Minibinder swaps against acetolactate synthase

The target is acetolactate synthase from Paracoccaceae.

Target sequence: MGAAVPVPSGQAVTLQDVIWNVPGPDGMTTRFRFVAPAIAAGVDFDTAEADMIHLCEAFAVPRLTEFGPQSEQVVISLSDRALPFGDSAPDAVQFFESYRIEDGKCLWEMF

Starting binder sequence: SFEEKLKRLQALLDKGNLSDEEIKEAMRLAKEVGIERYEKHGMKSKKGRFEARKFFMNLLDQVVDDYIKRKAQ

All structures and effects on binding described here are computed and would need to be confirmed by experiment.

1. Asp65His changes a residue on binder helix 3 that rests against target Phe85 and Gly86. Affinity is expected to stay about the same, and the starting sequence remains the working design. Histidine meets the same loop residues, which suggests that this contact does not need a negative charge.

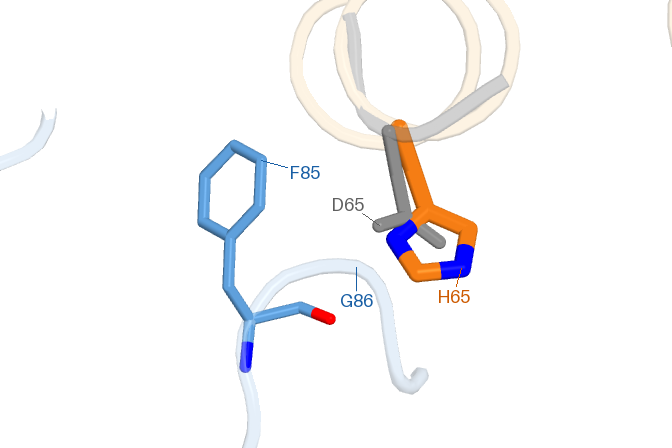
Asp65His, with the old side chain in gray, the new one in orange, and target Phe85 and Gly86 in blue. The close-ups each come from a single predicted structure, whose polar contacts are dashed; the description keeps to bonds found in a majority of the models.

2. Lys47Arg/Arg49Leu/Lys54Glu alters helix 3, where Lys47 touches target Phe45, Arg49 forms salt bridges with target Glu49 and Glu97 beside Trp108, and Lys54 hydrogen-bonds to the target's Ala92 backbone while lying on Gln94 and Phe96. The mutant is expected to be a weaker binder. Arg47 and Glu54 find no steady partner, and Leu49 shifts to target Met110 and Phe111. Losing positive charge near the target's glutamates may matter, but no swap is isolated.

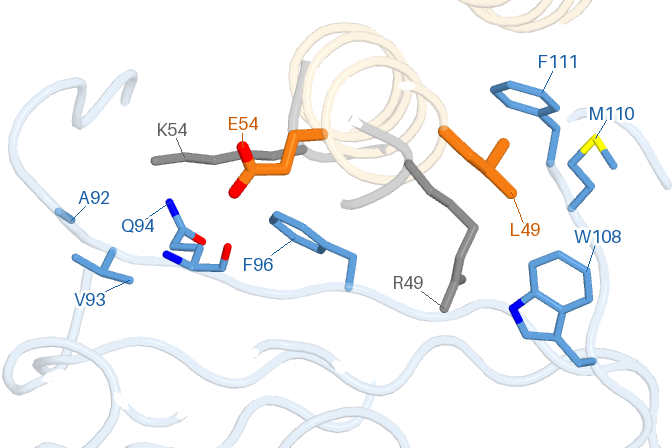
Arg49Leu and Lys54Glu with target Ala92, Gln94, Phe96, Trp108, Met110 and Phe111.

3. Lys46Gly removes a helix 3 side chain that lies on target Phe45 and pairs with target Asp46 and Glu49. This swap is expected to reduce affinity. Glycine only grazes Phe45, so the likely cost is the lost packing and charge pairing along this acidic target helix. Glycine may also loosen the binder's own helix.

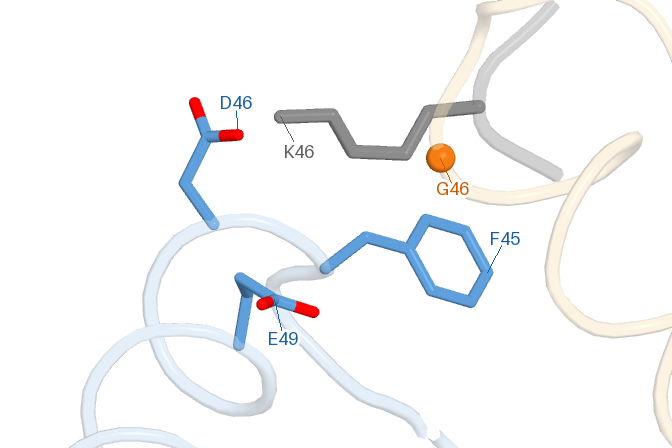
Lys46Gly beside target Phe45, Asp46 and Glu49.

4. Phe50Leu replaces a helix 3 ring seated among target Phe45, Glu49, Met52, Phe95 and Glu97. Weaker binding is expected. Leucine reaches only Phe45 and Phe95, and binder Lys46 and Lys47 also come away from Phe45. The pocket seems to need the size and flat shape of the ring as well as its hydrophobicity.

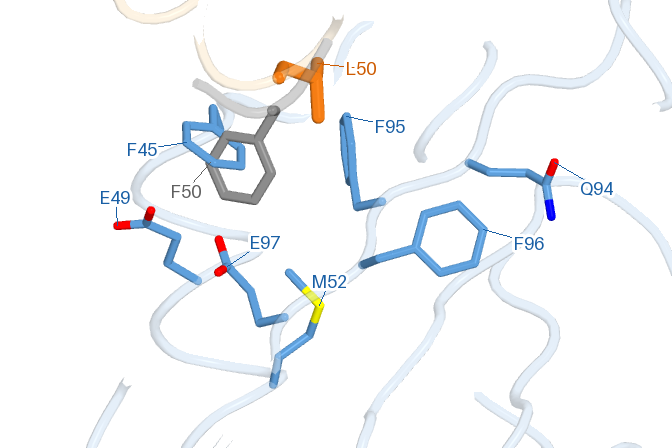
Phe50Leu among target Phe45, Glu49, Met52, Phe95 and Glu97.

5. Tyr67Thr changes a residue late in helix 3 that leans on target Pro23. The expected result is reduced affinity. Threonine hardly reaches the proline. Aromatic rings stack well on proline, and a short, branched side chain probably cannot supply that surface.

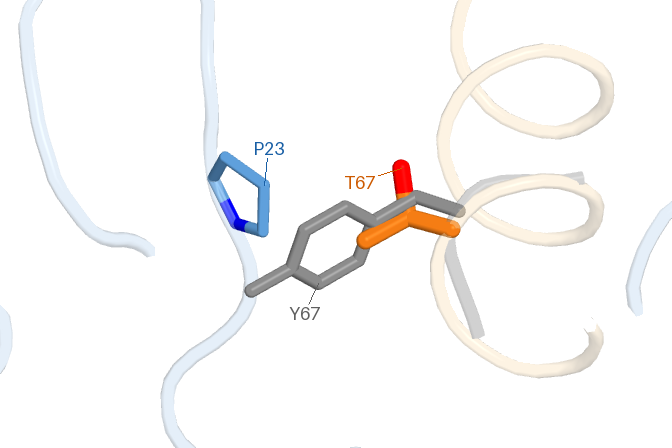
Tyr67Thr next to target Pro23.

6. Met57His sits midway along helix 3, where methionine covers target strand residues Val75 and Phe96. The swap is expected to enhance affinity and enters the working design. Histidine keeps that packing and adds hydrogen bonds to target Arg31 and Ser98, while binder Arg53 gains one to the backbone of target Glu109. A compact polar ring plausibly suits a hydrophobic patch with polar groups at its rim.

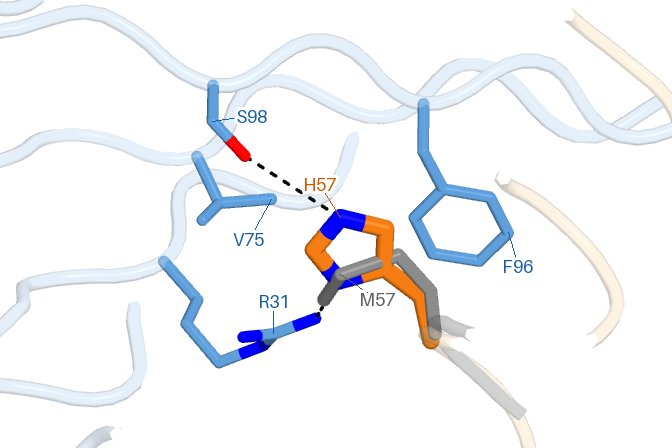
Met57His with target Arg31, Val75, Phe96 and Ser98.

7. Met27Phe changes a helix 2 residue lying along the target loop of Pro23, Gly24 and Pro25. Little change in affinity is expected, so methionine stays. The ring covers the same stretch, and binder His57 loses its hydrogen bond to target Arg31. The added bulk appears to find no further surface to use.

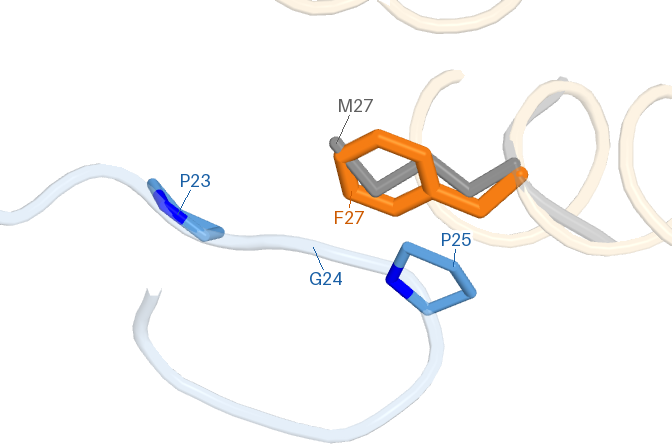
Met27Phe along target Pro23, Gly24 and Pro25.

8. Phe56Tyr adds a hydroxyl to a helix 3 ring that contacts target Phe111. This mutant is expected to be a stronger binder and becomes the working design. Tyrosine has the same partner. Elsewhere, binder Tyr38, Arg53 and Gln62 gain contact with target Phe111, Trp108 and Gly86, respectively, while the hydrogen bonds from Arg53 to target Ser98 and from His57 to target Arg31 disappear. The binder may settle a little differently, but the tyrosine's own contacts do not explain the gain.

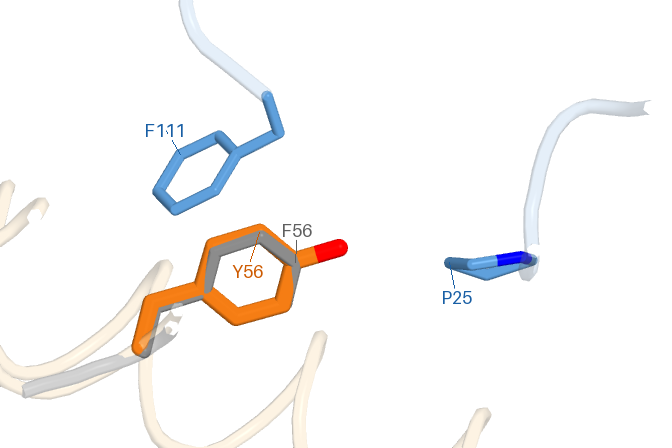
Phe56Tyr near target Pro25 and Phe111.

9. Lys46Arg/Arg49Asn/Arg53Trp alters a basic stretch of helix 3. Lys46 pairs with target Asp46 and Glu49, and Arg49 with target Glu49. Arg53 pairs with target Glu97, bonds to the Met110 backbone and rests on Phe96 and Trp108. Together the swaps are expected to reduce affinity. Arg46 preserves its salt bridges, but Asn49 has no lasting contact, and Trp53 simply lies against target Ser98 and Met110. Giving up charge pairing at both 49 and 53 is a possible cause.

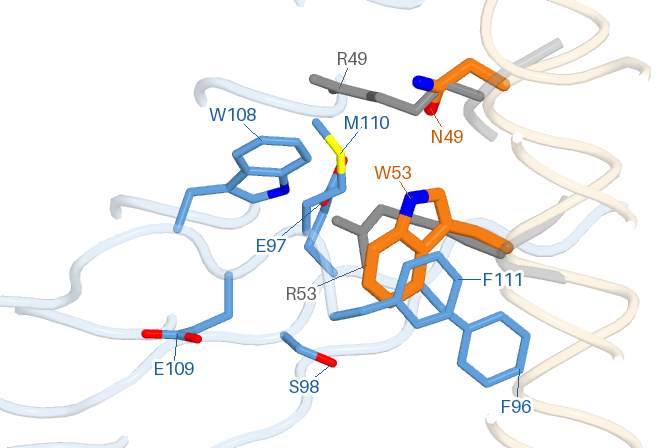
Arg53Trp and Arg49Asn with target Phe96, Glu97, Ser98, Trp108 and Met110.

10. Asp61Tyr replaces a helix 3 residue that forms a salt bridge with target Arg31 and touches Phe85. The mutant is expected to bind more weakly. Tyrosine spreads over target Arg31, Arg33, Phe85 and Phe96, but the salt bridge is gone. Broader packing apparently does not make up for a small polar partner for Arg31.

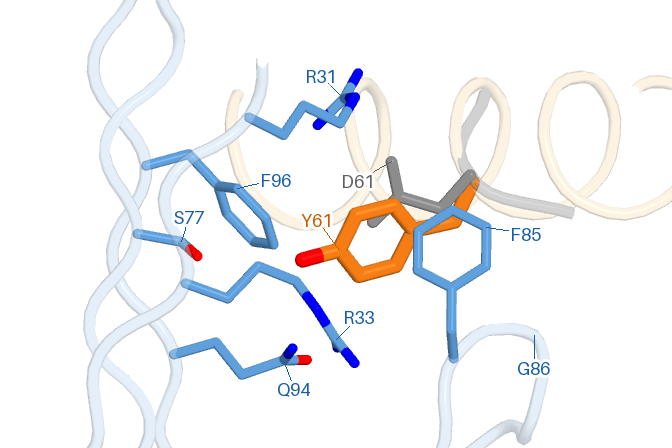
Asp61Tyr among target Arg31, Arg33, Phe85 and Phe96.

11. Tyr38Phe/Gln62Gly/Ile68Tyr spans helices 2 and 3. Tyr38 contacts target Met110 and Phe111, Gln62 touches target Gly86, and Ile68 sits against target Val22 and Phe85. A large reduction in affinity is expected. Phe38 keeps only Met110, Gly62 scarcely meets Gly86, and Tyr68 trades Phe85 for target Ile19 while retaining Val22. A ring at 68 may be too large for the isoleucine's niche, though this mutant alone cannot show that.

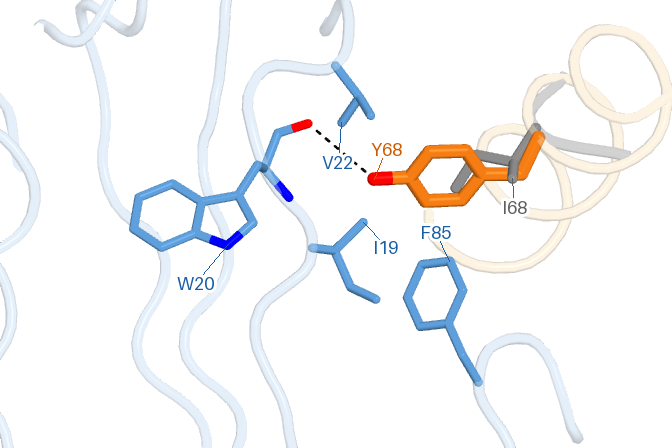
Ile68Tyr with target Ile19, Trp20, Val22 and Phe85.

12. Gly34Met/Arg49Lys/His57Glu changes helix 2 Gly34, which brushes target Phe111, along with Arg49, on target Glu49 and Trp108, and His57, on target Val75, Phe96 and Ser98. This is expected to be a much weaker binder. Met34 reaches target Met110 and Phe111, Lys49 pairs with target Glu49 and Glu97, and Glu57 pairs with target Arg31 but leaves Val75 and Ser98. These contacts look reasonable and do not account for so large a loss.

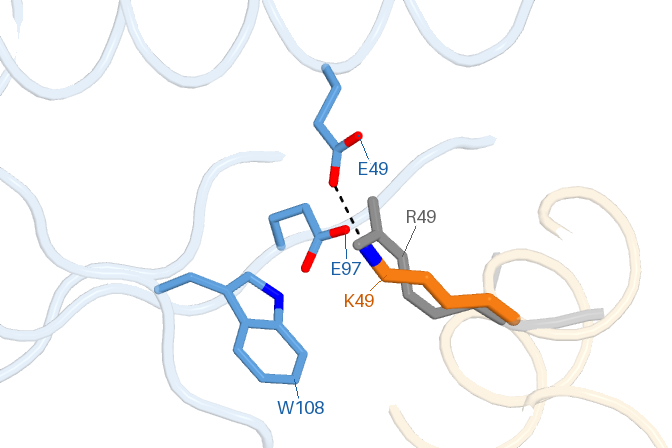
Arg49Lys beside target Glu49, Glu97 and Trp108.

13. Tyr38Phe/His57Asp/Gln62Gly replaces Tyr38, on target Met110 and Phe111, His57, on target Val75, Phe96 and Ser98, and Gln62, on target Gly86. Expected affinity is essentially unchanged, and the working design stands. Phe38 keeps its partners, Asp57 pairs with target Arg31 and touches Phe96, and Gly62 makes only faint contact. Since mutant 11 shares Tyr38Phe and Gln62Gly, Ile68Tyr becomes the likeliest source of that loss, unless Asp57 is compensating here.

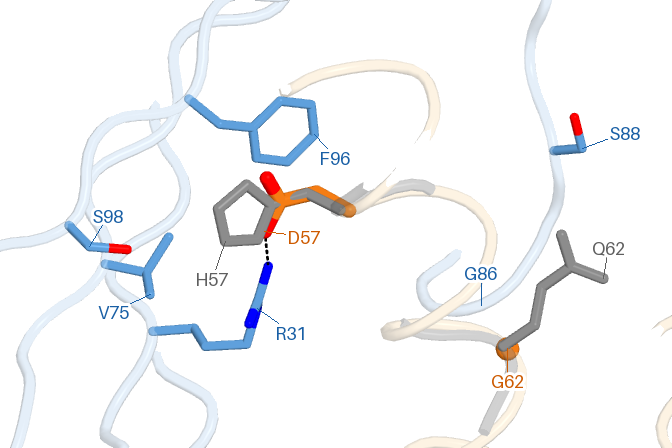
His57Asp and Gln62Gly with target Arg31, Val75, Gly86, Phe96 and Ser98.

14. Ala26Gly/Arg53Ala/Asp61Asn includes a helix 2 alanine with no steady hold on the target. Arg53 engages target Phe96, Glu97, Trp108 and Met110, and Asp61 pairs with target Arg31 beside Phe85. The combination is expected to enhance affinity and becomes the working design. Gly26 stays out of contact and Ala53 only skims Phe96. Asn61 keeps Phe85 and hydrogen-bonds to Arg31, as binder His57 now does again. Arg53 may contribute less than its contacts suggest, perhaps because burying a long, charged side chain is costly, but no single swap can be credited.

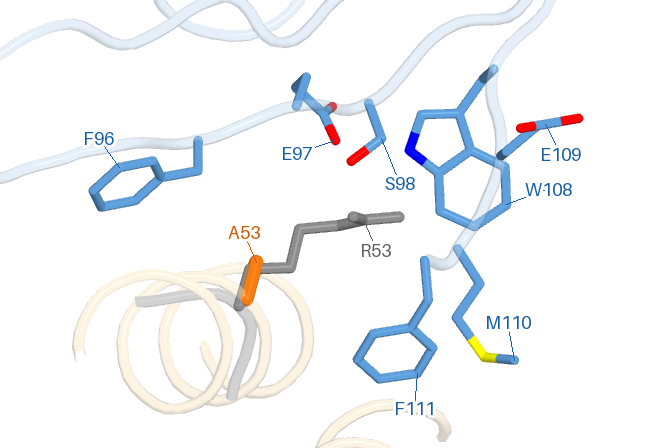
Arg53Ala facing target Phe96, Glu97, Trp108 and Met110.

15. Gly34Val/Tyr38Val/Phe50Met changes Gly34, close to target Phe111, Tyr38, on target Met110 and Phe111, and Phe50, in the pocket around target Met52. These swaps are expected to reduce affinity. Both valines touch Phe111, but binder Ile35 loses it and position 38 leaves Met110. Met50 reaches only target Phe45 and Phe95, as leucine did, so losing the ring probably contributes.

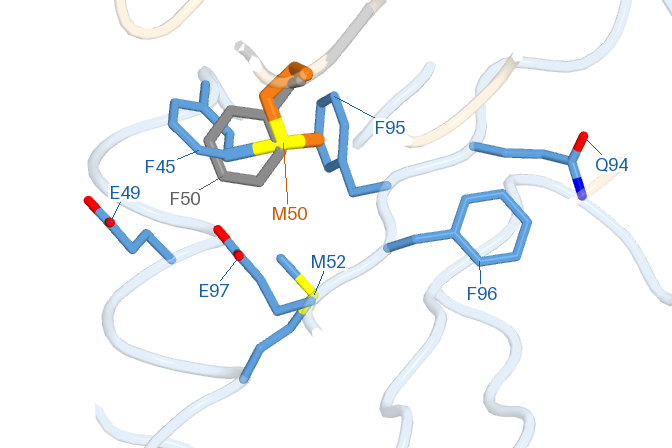
Phe50Met among target Phe45, Glu49, Met52, Phe95 and Glu97.

16. Lys54Arg exchanges a side chain that bonds to the target's Ala92 backbone and lies across Gln94 and Phe96. Binding is expected to be about as strong as before, and lysine is retained. Arginine keeps these contacts and adds a bond to the backbone of target Ala89, while binder Asn58 loses its bond to Gln94. The gain and loss may cancel.

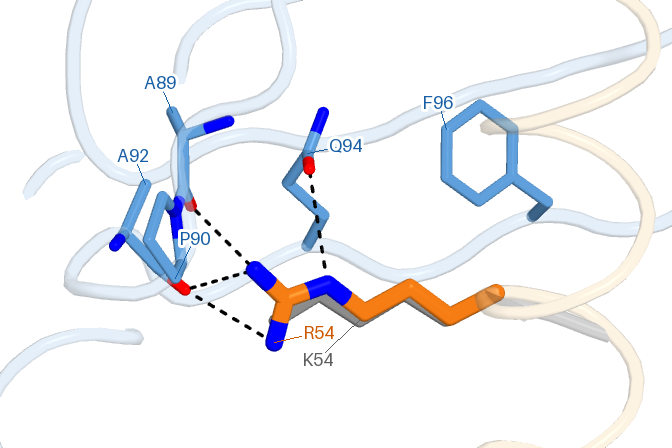
Lys54Arg with target Ala89, Ala92, Gln94 and Phe96.

17. Gln62Glu puts a charge on a helix 3 residue that touches target Gly86. No appreciable shift in affinity is expected, and the swap is not kept. Glutamate only brushes target Gly86 and Ser88, and binder His57 loses its bond to target Arg31. With no charged partner, this position seems peripheral.

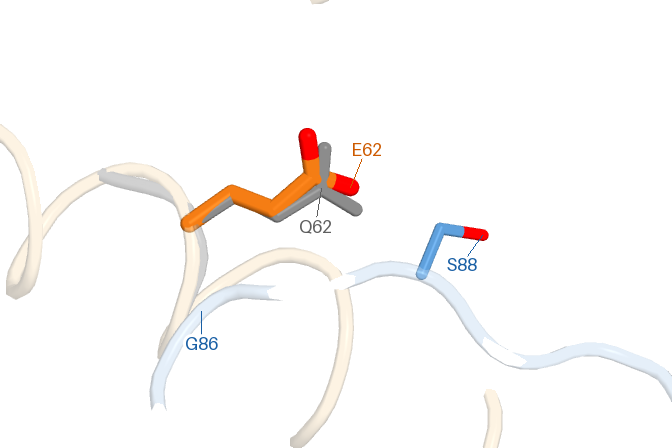
Gln62Glu near target Gly86 and Ser88.

The best design overall is mutant 14, which carries Ala26Gly/Arg53Ala/Phe56Tyr/Met57His/Asp61Asn relative to the start. It is expected to be a much stronger binder than the starting design, and its interface is predicted with confidence.

Final binder sequence: SFEEKLKRLQALLDKGNLSDEEIKEGMRLAKEVGIERYEKHGMKSKKGRFEAAKFYHNLLNQVVDDYIKRKAQ

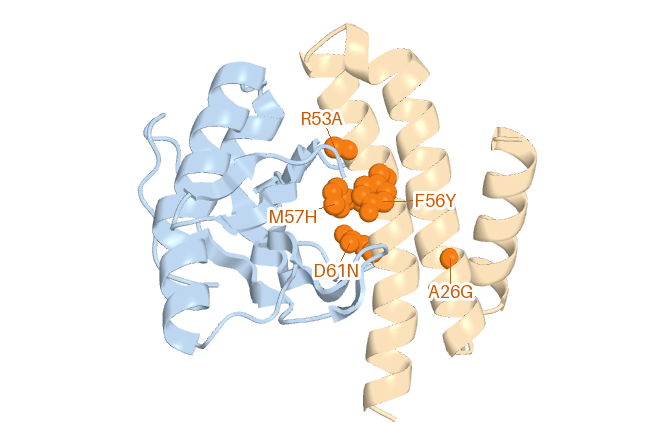
The final complex, with the target in pale blue, the binder in pale orange and the side chains that differ from the start as orange spheres.

The predictions favor a binder whose helix 3 carries most of the interface. They favor phenylalanine at 50 for the pocket formed by target Phe45, Met52 and Phe95, flanked by positive side chains at 46 and probably 49 for target Asp46, Glu49 and Glu97. Either lysine or arginine serves at 54. Near target Arg31, compact polar residues do best: histidine at 57, and asparagine or aspartate at 61. Alanine suffices at 53, at least alongside Gly26 and Asn61.

Around this core, the predictions favor binder Tyr56 against target Phe111, Tyr67 against target Pro23, and probably Ile68 against target Val22 and Phe85. Helix 2 adds packing through Met27, Ile35 and Tyr38, and positions 27, 62 and 65 appear tolerant of the swaps tried. The changes to avoid are replacing the rings at 50 or 67 with non-aromatic side chains, stripping the positive charges that face the target's acidic helix, and placing a bulky ring at 61 or, most likely, 68.